# Fitting a nanobody to Host range protein

This site on Host range protein posed a mixed chemical problem. Its helices and loops carried aliphatic and aromatic side chains among acidic, basic and hydroxyl groups. A binder had to cover nonpolar surface while compensating any polar group that it stripped of water.

Target sequence: MITVNRCTERASAIVWTVEYLGLPEGFTTLSEYADYVDELMDDAGYEEFYFKTAEGYPVAYVALCISNDIHHKGDILDITNIVLKPRTGFAPWVWRWVYAEATRRGCQWVSRCEHEHDGSIRNVFKRV

Starting nanobody (VHH): EVQLVESGGGLVQAGGSLRLSCVASGIDVEYSLLAWYRQPPGNERDWVATIYQDYSKYADSVKGRFTVSRDNAKNTLYLQMNSLEPEDTATYYCWDDRHGIWGQGTLVTVSS

Backbone model:
């Protein structure tokens, strides 16, 4: 059984990101990258969650907030970050929880960003 | 087979220090995402500290008092605990993220 717990740290998620994708361009050490991420996320005001197994270890991380914009009627559950522990099959469980959470909060939309190869950002919105 | 064995717990007076060890087999601590958790009596396990390569992070409640480190030659993870308080009383566990394995725990009791 997967449980979802609110958290205030993201150490495992940072390491999973670097383990899977490598250190992002412009950073020379993991500590430099982690400090940068922590500084931004600690100040951002997102709600953060770990998905944990019955044994209590984390397998996925989600950061989210409620947003609104003039192009979408109703509240948007904005998924600002999703990080999956590499080599796990938990993505469907994470997305099921996301839509259930959007429903529970009365959101009409779930959104996430996709980064294109040319450096542009595409926002994807799905009706709940 | 991956195994983690904690040791170094015991009874200590408030203000004292202890160093916990976690001897690993079946993994290389140098390349592992490892953590310390603690379970106070009658409570759930709480995160204490994480270490991976040159990165470490601490729970606010232990920041400045506890230090996580490792000895790659001995394949051992350490938790140095200074300025201990009665609230630090717990069973301490090390954790290997990749395999989802806990050690069996070592009890730390801090008396006032």
């Amino acid at each position: 059984m997967i449980t979802v717990n609110r958290c205030t740290e993201r150490a495992s998620a940072i390491v999973w990101t670097v383990e899977y994708l490598g250190l992002p361009e412009g950073f020379t050490t993991l500590s430099e990258y982690a400090d940068y991420v922590d500084e931004l996320m600690d100040d951002a005001g997102y709600e953060e969650f770990y998905f944990k197994t019955a044994e209590g270890y984390p397998v996925a991380y989600v950061a989210l907030c409620i947003s609104n914009d003039i192009h979408h009627k109703g509240d948007i559950l904005d998924i600002t970050n999703i990080v999956l522990k590499p080599r796990t099959g938990f993505a469907p469980w994470v997305w099921r929880w996301v839509y259930a959470e959007a429903t529970r909060r009365g959101c009409q939309w779930v959104s996430r960003c996709e980064h294109e190869h040319d450096g542009s950002i595409r926002n994807v919105f799905k009706r709940v | 087979e991956v195994q983690l064995v904690e040791s170094g717990g015991g009874l200590v007076q408030a203000g004292g220090s202890l160093r916990l060890s976690c001897v690993a087999s079946g993994i290389d601590v140098e390349y592992s995402l490892l953590a310390w958790y603690r379970q106070p009596p009658g409570n759930e396990r709480d995160w204490v500290a994480t270490i991976y390569q040159d990165y470490s992070k601490y729970a606010d409640s232990v920041k400045g008092r506890f230090t996580v480190s490792r000895d790659n030659a001995k394949n051992t993870l350490y938790l140095q605990m200074n300025s201990l308080e009665p609230e630090d009383t717990a069973t301490y566990y090390c954790w290997d993220d990749r395999h989802g394995i806990w050690g069996q725990g070592t009890l730390v009791t801090v008396s006032s």

All structures here were modeled, and every binding effect should be read as a prediction drawn from them, not a measurement. Numbering is sequential along each chain and follows no antibody scheme.

In the starting design, which served as the first lead, the binder's CDR2 lay against the helices. Its Thr50, Tyr52 and Tyr55 together covered target Ala11, Val15, Leu30 and Ala34, Asp54 hydrogen-bonded to target Ser31, and Lys57 paired with target Asp38. Leu33 of CDR1 touched target Val15, and framework Trp47 met target Glu9. In CDR3, Trp95 rested on target Tyr57, while Asp97 engaged target Trp16 and Lys85.

## 1. Y55D/R98Q

Modeling suggested that Y55D/R98Q greatly loosened binding relative to the starting design. Binder Tyr55 had covered target Ala11, Val15, Leu30 and Ala34, whereas Arg98 in CDR3 only grazed target Lys85. The variant could not be placed reliably, so its contacts were unknown. A carboxylate would suit that nonpolar patch poorly, although the two mutations were not separated.

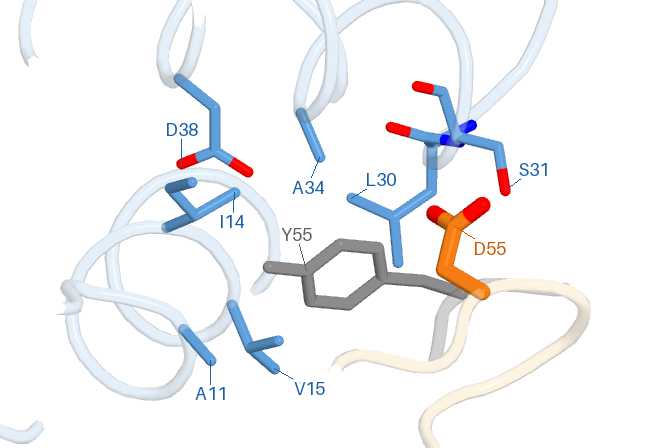
Y55D laid onto the earlier pose, with the old side chain gray, the new one orange, and target residues including Ala11, Val15, Leu30 and Ala34 blue. Throughout, dashed lines are the polar contacts of just the one model drawn; the text follows the consensus of the predictions, so the two can differ.

## 2. Y55T/G100F

The Y55T/G100F mutant looked like a large step backward in the predictions. Again, no dependable pose emerged. Threonine probably could not span the patch that binder Tyr55 had covered, and phenylalanine may have crowded a spot where Gly100 of CDR3 had just brushed target Tyr57.

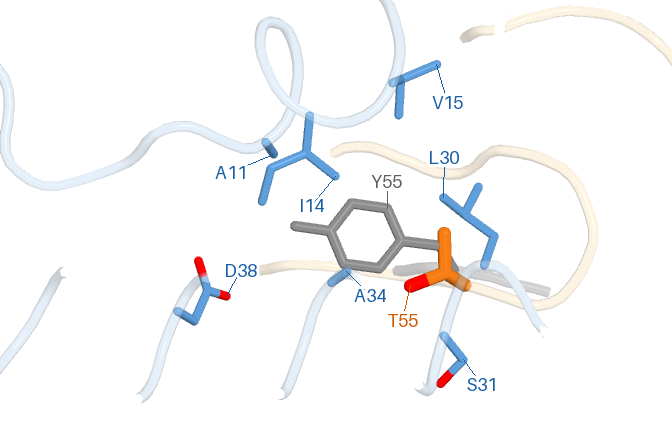
Y55T beside target Ala11, Val15, Leu30 and Ala34.

## 3. T50I/W95E

The interface predicted for T50I/W95E was about as good as that of the current lead, which stayed in place. Binder Ile50 touched target Ala11 as threonine had. Glu95 gave up the tryptophan's contact with target Tyr57, while binder Arg98 gained a salt bridge to target Glu19, possibly offsetting the loss.

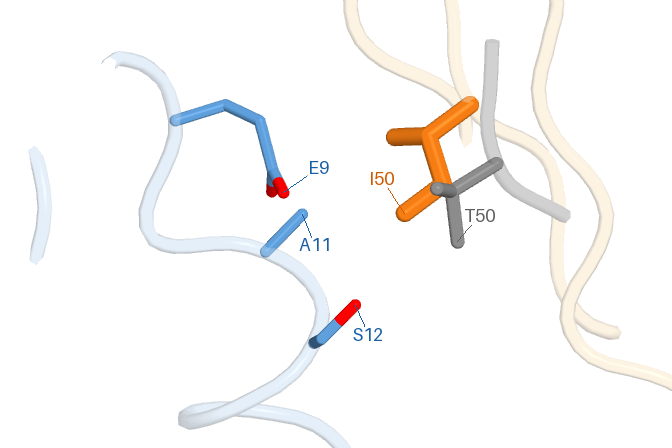
T50I near target Glu9, Ala11 and Ser12.

## 4. D28T

The D28T variant's predicted affinity was essentially maintained. Neither aspartate nor threonine at this CDR1 position made a lasting contact with the target, which probably explained why removing the charge mattered little. The mutation was not kept.

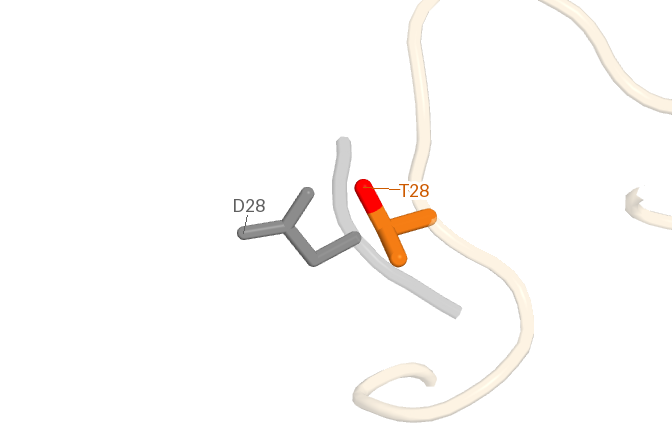
D28T, with no target residue close enough to draw.

## 5. S32Y/L34M

With S32Y/L34M, predicted affinity was raised relative to the current lead, and both mutations were carried forward. Neither CDR1 position contacted the target steadily, before or after, although binder Arg98 now lay against target Arg87. The new side chains may have adjusted the loop or its support, but the contacts did not establish a cause or show which mutation mattered.

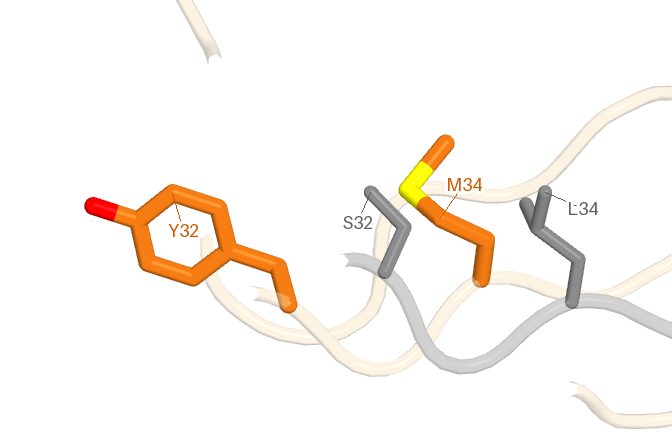
S32Y and L34M, with no target residue near enough to show.

## 6. Y52I/W95L

The modeled complex suggested that Y52I/W95L left binding about unchanged, and the pair was not adopted. Binder Ile52 still met target Val15 and Leu30, and Leu95 still met target Tyr57, so aliphatic groups apparently could stand in for these rings. The pose shifted, however. Binder Asp54 lost its hydrogen bonds to target Ser31, perhaps balanced by new packing from binder Leu33, Thr50 and Tyr55.

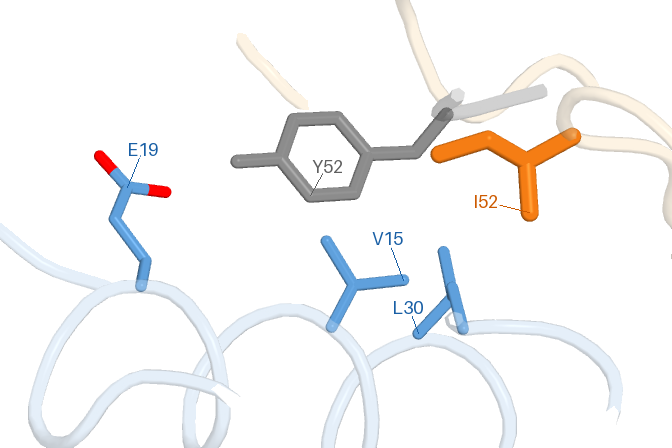
Y52I with target Val15, Glu19 and Leu30.

## 7. D97E/R98G

The D97E/R98G mutant looked like a step backward in the model. Binder Asp97 had hydrogen-bonded to target Trp16 and held target Lys85 through both a backbone hydrogen bond and a salt bridge. In a shifted pose, the longer Glu97 kept the salt bridge and touched target Pro58 but lost those hydrogen bonds. Gly98 gave up the arginine's contact with target Arg87. Either altered carboxylate reach or a more flexible CDR3 could have been responsible.

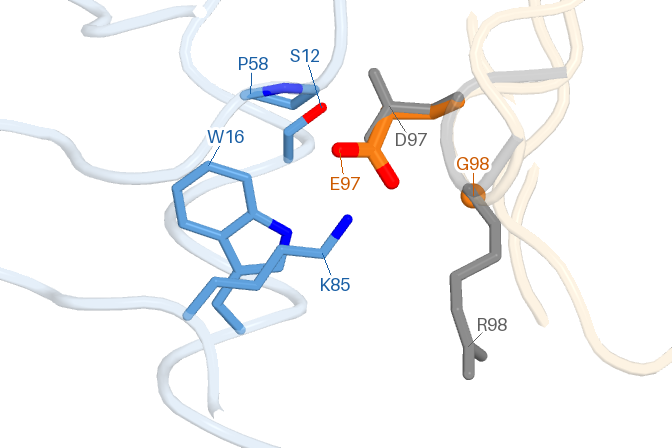
D97E/R98G, with the old binder laid onto the new pose, near target Ser12, Trp16, Pro58 and Lys85.

## 8. W95L

For W95L alone, the computed interface was likely on a par with the current lead's, and tryptophan was retained. Leucine preserved the contact with target Tyr57. Elsewhere, binder Gln53 and Trp102 gained packing while Arg98 lost some. A large aromatic ring therefore seemed dispensable at binder position 95.

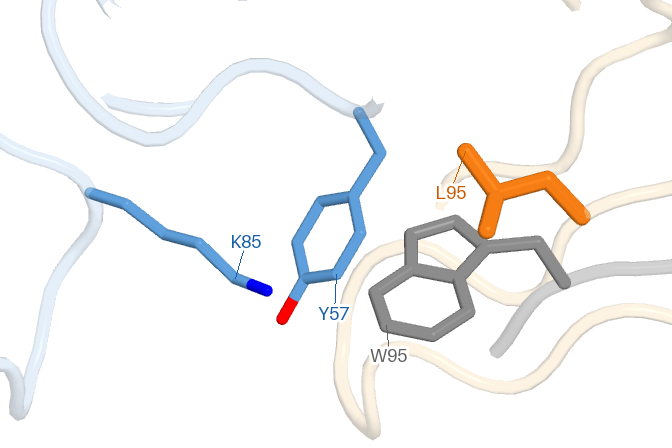
W95L beside target Tyr57 and Lys85.

## 9. D54V/Y55W

The D54V/Y55W variant's predicted affinity decreased. Binder Trp55 covered the same nonpolar patch as tyrosine and also reached target Ser31. Val54, however, lost the aspartate's hydrogen bonds to target Ser31 and the backbone of target Leu30. Valine's side chain cannot accept hydrogen bonds, making it the likelier cause, though tryptophan was not tested alone.

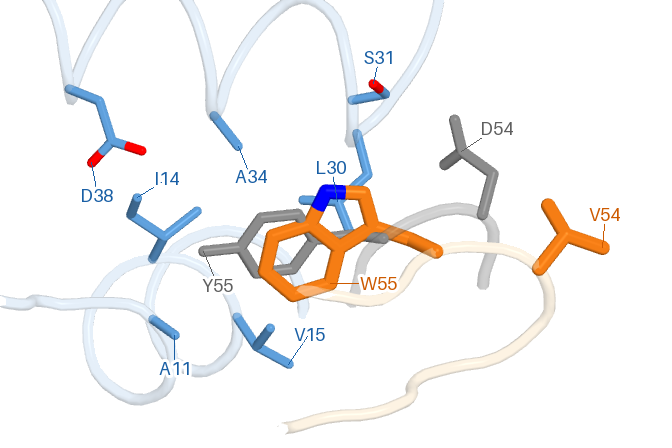
D54V/Y55W with target Ala11, Val15, Leu30, Ser31 and Ala34.

## 10. D54Y/W95Y

With D54Y/W95Y, expected affinity was lowered relative to the current lead. Binder Tyr95 stayed against target Tyr57 and added a hydrogen bond to target Lys85, but Tyr54 only skimmed target Ser31. The new bond apparently did not make up for the network that the compact aspartate had formed.

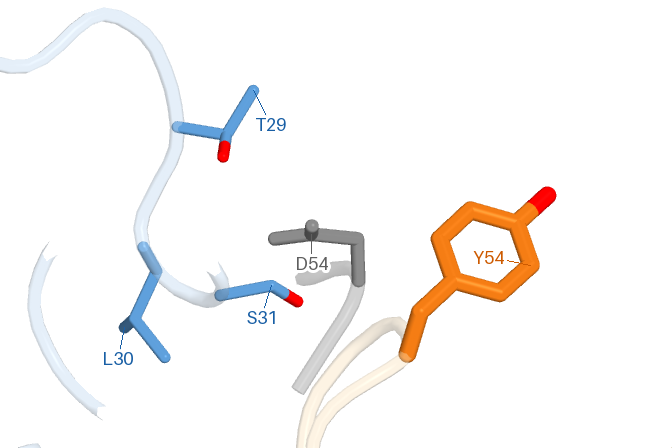
D54Y near target Thr29, Leu30 and Ser31.

## 11. Y31G/G100A

The modeled complex suggested that Y31G/G100A tightened binding, and this design became the current lead. Binder Ala100 settled against target Tyr57, where glycine had made no lasting contact. Binder Thr50 and Asp54 also gained packing against target Ala11 and Ser31, respectively. A methyl group meeting an aromatic ring was a plausible benefit, but Y31G could have acted indirectly, even though neither residue at that CDR1 position engaged the target.

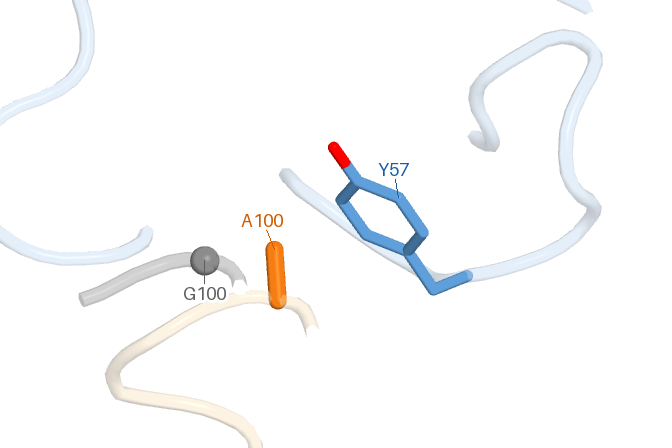
G100A beside target Tyr57.

## 12. D54W

Frankly, the D54W mutant looked like a major setback in the predictions. Binder Asp54 had rested against target Ser31 and hydrogen-bonded to its backbone, whereas tryptophan found no stable partner. Binder Trp102 also lost contact with target Tyr57. This single mutation supported the inference that position 54 needed a small hydrogen-bond acceptor.

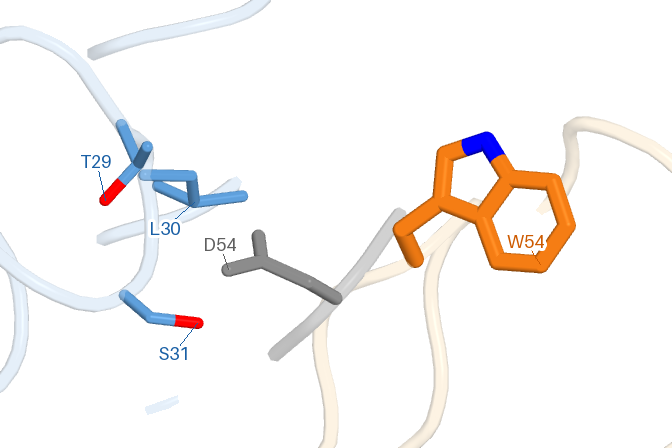
D54W with target Thr29, Leu30 and Ser31.

## 13. Y55H/A100L

The interface computed for Y55H/A100L was likely far worse than the current lead's. No trustworthy pose was available to explain why. Histidine, smaller and more polar than binder Tyr55, may have covered the helical patch poorly, while leucine may have been too bulky where binder Ala100 met target Tyr57.

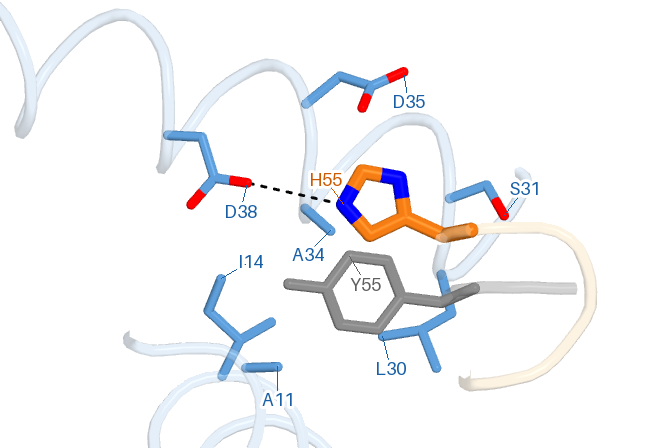
Y55H near target Ala11, Ile14, Leu30 and Ala34.

## 14. L33Y/D54L

The L33Y/D54L variant's predicted affinity fell sharply. Binder Tyr33 kept the contact with target Val15 and added a hydrogen bond to target Ser12, but Leu54 lost the bond to the backbone of target Ser31. Binder Tyr55 also slipped off target Ala11. The result matched the other Asp54 replacements, although added bulk at position 33 could have contributed.

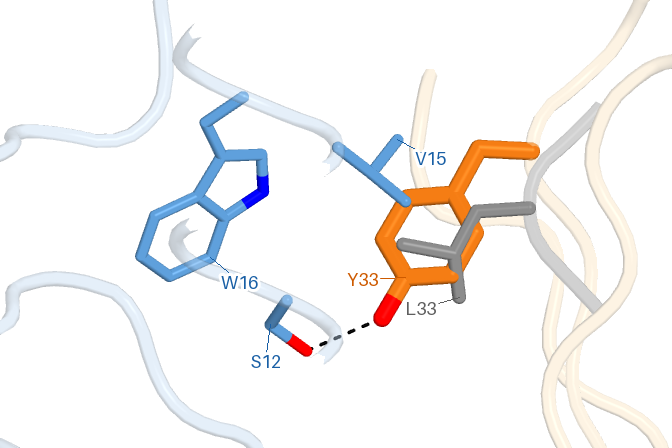
L33Y beside target Ser12, Val15 and Trp16.

## 15. R98E

With R98E, modeled affinity was lowered relative to the current lead. Binder Arg98 had sat near the like charge of target Arg87, and glutamate turned that pairing into a salt bridge, ordinarily a favorable exchange. Binder Asp54 lost its packing against target Ser31, but the contacts did not clearly explain the decline. Exposed salt bridges often return little once desolvation is paid for.

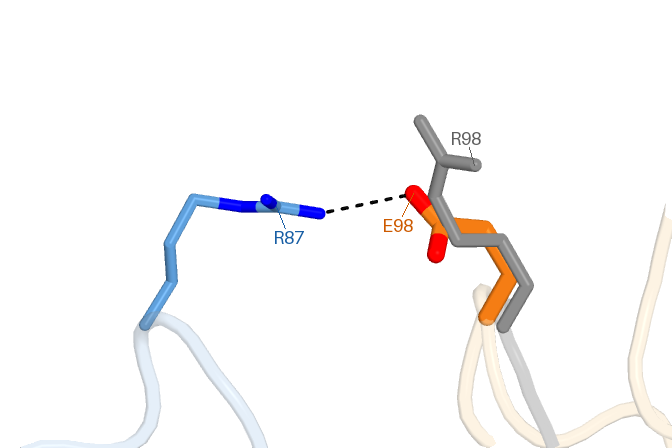
R98E with target Arg87.

## 16. Y55N/K57S

Modeling suggested that Y55N/K57S loosened binding severely. The mutations removed both the binder's ring over the nonpolar patch and the lysine that had touched target Ala11 and paired with target Asp38. The variant's pose was uncertain, and either loss might have been enough.

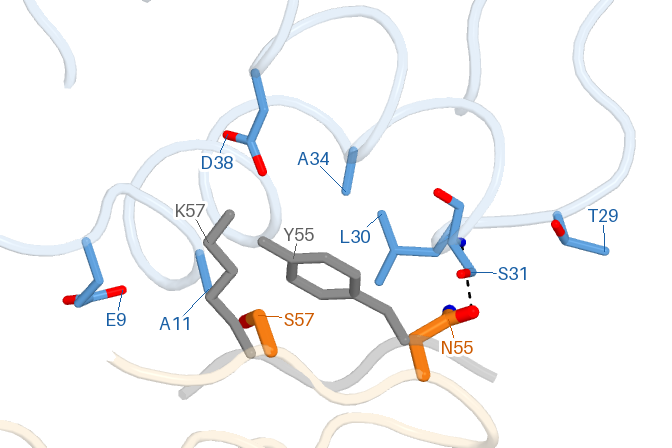
Y55N/K57S near target Ala11, Leu30, Ala34 and Asp38.

## 17. Y55N

The Y55N mutant alone also looked like a large step backward in the predictions. Even with binder Lys57 present, no reliable pose was found, so changing position 55 was sufficient. A short polar amide presumably could not replace the ring's broad contact with target Ala11, Val15, Leu30 and Ala34.

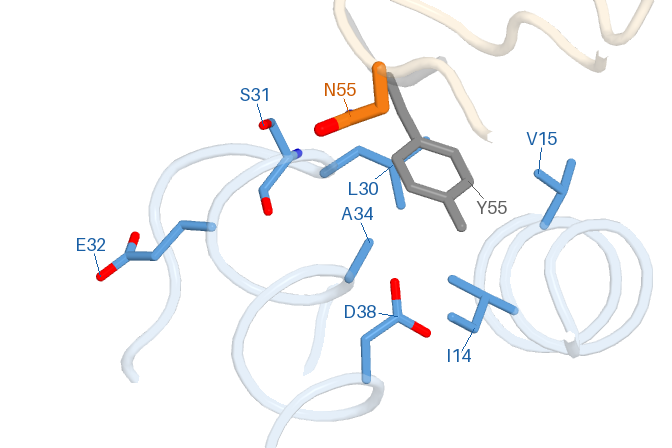
Y55N laid onto the earlier pose, with target Ile14, Val15, Leu30 and Ala34.

## 18. L33N

The interface predicted for L33N was far better than that of the current lead, and the mutation was carried forward. Binder Asn33 touched target Val15 just as leucine had, and the differences lay elsewhere. Binder Asp54 gained hydrogen bonds to target Thr29 and the backbone of target Leu30, and framework Tyr37 reached target Tyr57. Binder Thr50, Asp97 and Ala100 lost packing contacts. The smaller, polar side chain may have let the binder seat more favorably, though its own contact did not explain so large a gain.

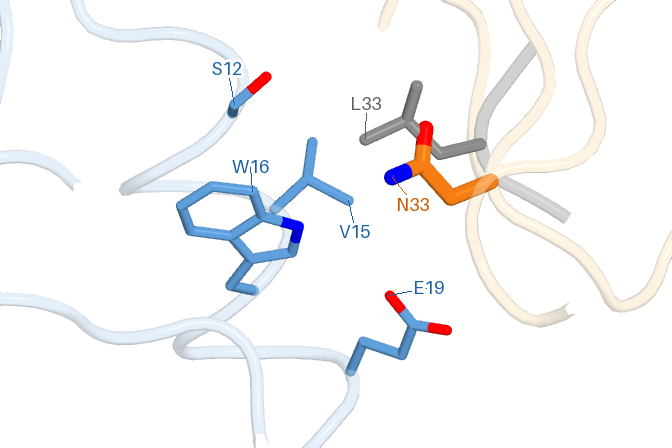
L33N with target Ser12, Val15, Trp16 and Glu19.

## 19. K57L

The K57L variant's predicted affinity decreased greatly, so lysine stayed. Binder Leu57 kept the contact with target Ala11 but could not form the salt bridge to target Asp38. Nearby, binder Gln53 left target Leu30, and binder Asp54 lost hydrogen bonds to target Thr29 and the Ser31 backbone. The charge pair probably helped hold CDR2 in register.

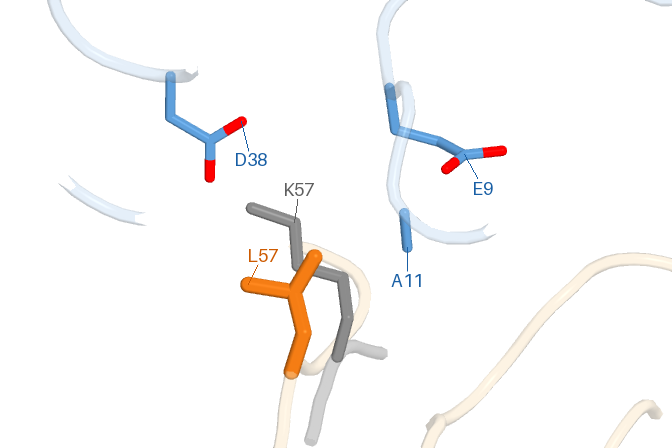
K57L beside target Glu9, Ala11 and Asp38.

## The final design

The best design overall was design 18, which carried Y31G/S32Y/L33N/L34M/G100A and was predicted to bind far better than the start.

Final sequence: EVQLVESGGGLVQAGGSLRLSCVASGIDVEGYNMAWYRQPPGNERDWVATIYQDYSKYADSVKGRFTVSRDNAKNTLYLQMNSLEPEDTATYYCWDDRHAIWGQGTLVTVSS

Its interface was modeled with confidence. CDR2, unchanged in sequence, lay against the target helices, while binder Tyr37, Trp95 and Trp102 gathered around target Tyr57. Binder Arg98 paired with target Glu19 and rested on target Tyr20.

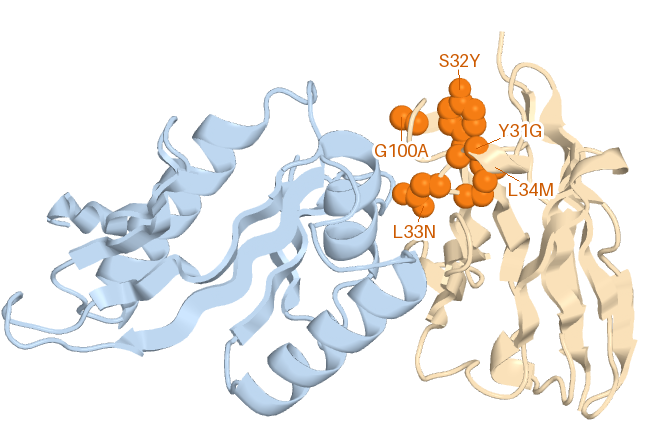
The whole final complex, with the target pale blue, the binder pale orange and side chains that differ from the start as orange spheres.

## What this target wants from a binder

The predictions favored an interface carried by three CDR2 residues: Tyr55 as a broad ring over target Ala11, Val15, Leu30 and Ala34, Asp54 as a compact hydrogen-bond acceptor at target Thr29 to Ser31, and Lys57 as a positive partner for target Asp38. In CDR3 they favored keeping Arg98 and probably Asp97, which engaged target Trp16 and Lys85.

The predicted gains came from outside CDR2. Asparagine was strongly preferred to leucine at binder position 33, while S32Y/L34M and Y31G/G100A helped as pairs whose members were never tested singly. Binder positions 28, 50, 52 and 95 appeared more tolerant.

The predictions argued against smaller polar residues at binder position 55, hydrophobic or aromatic residues at 54, removal of the charge at 57, and charge reversal at 98, even where that reversal created a salt bridge.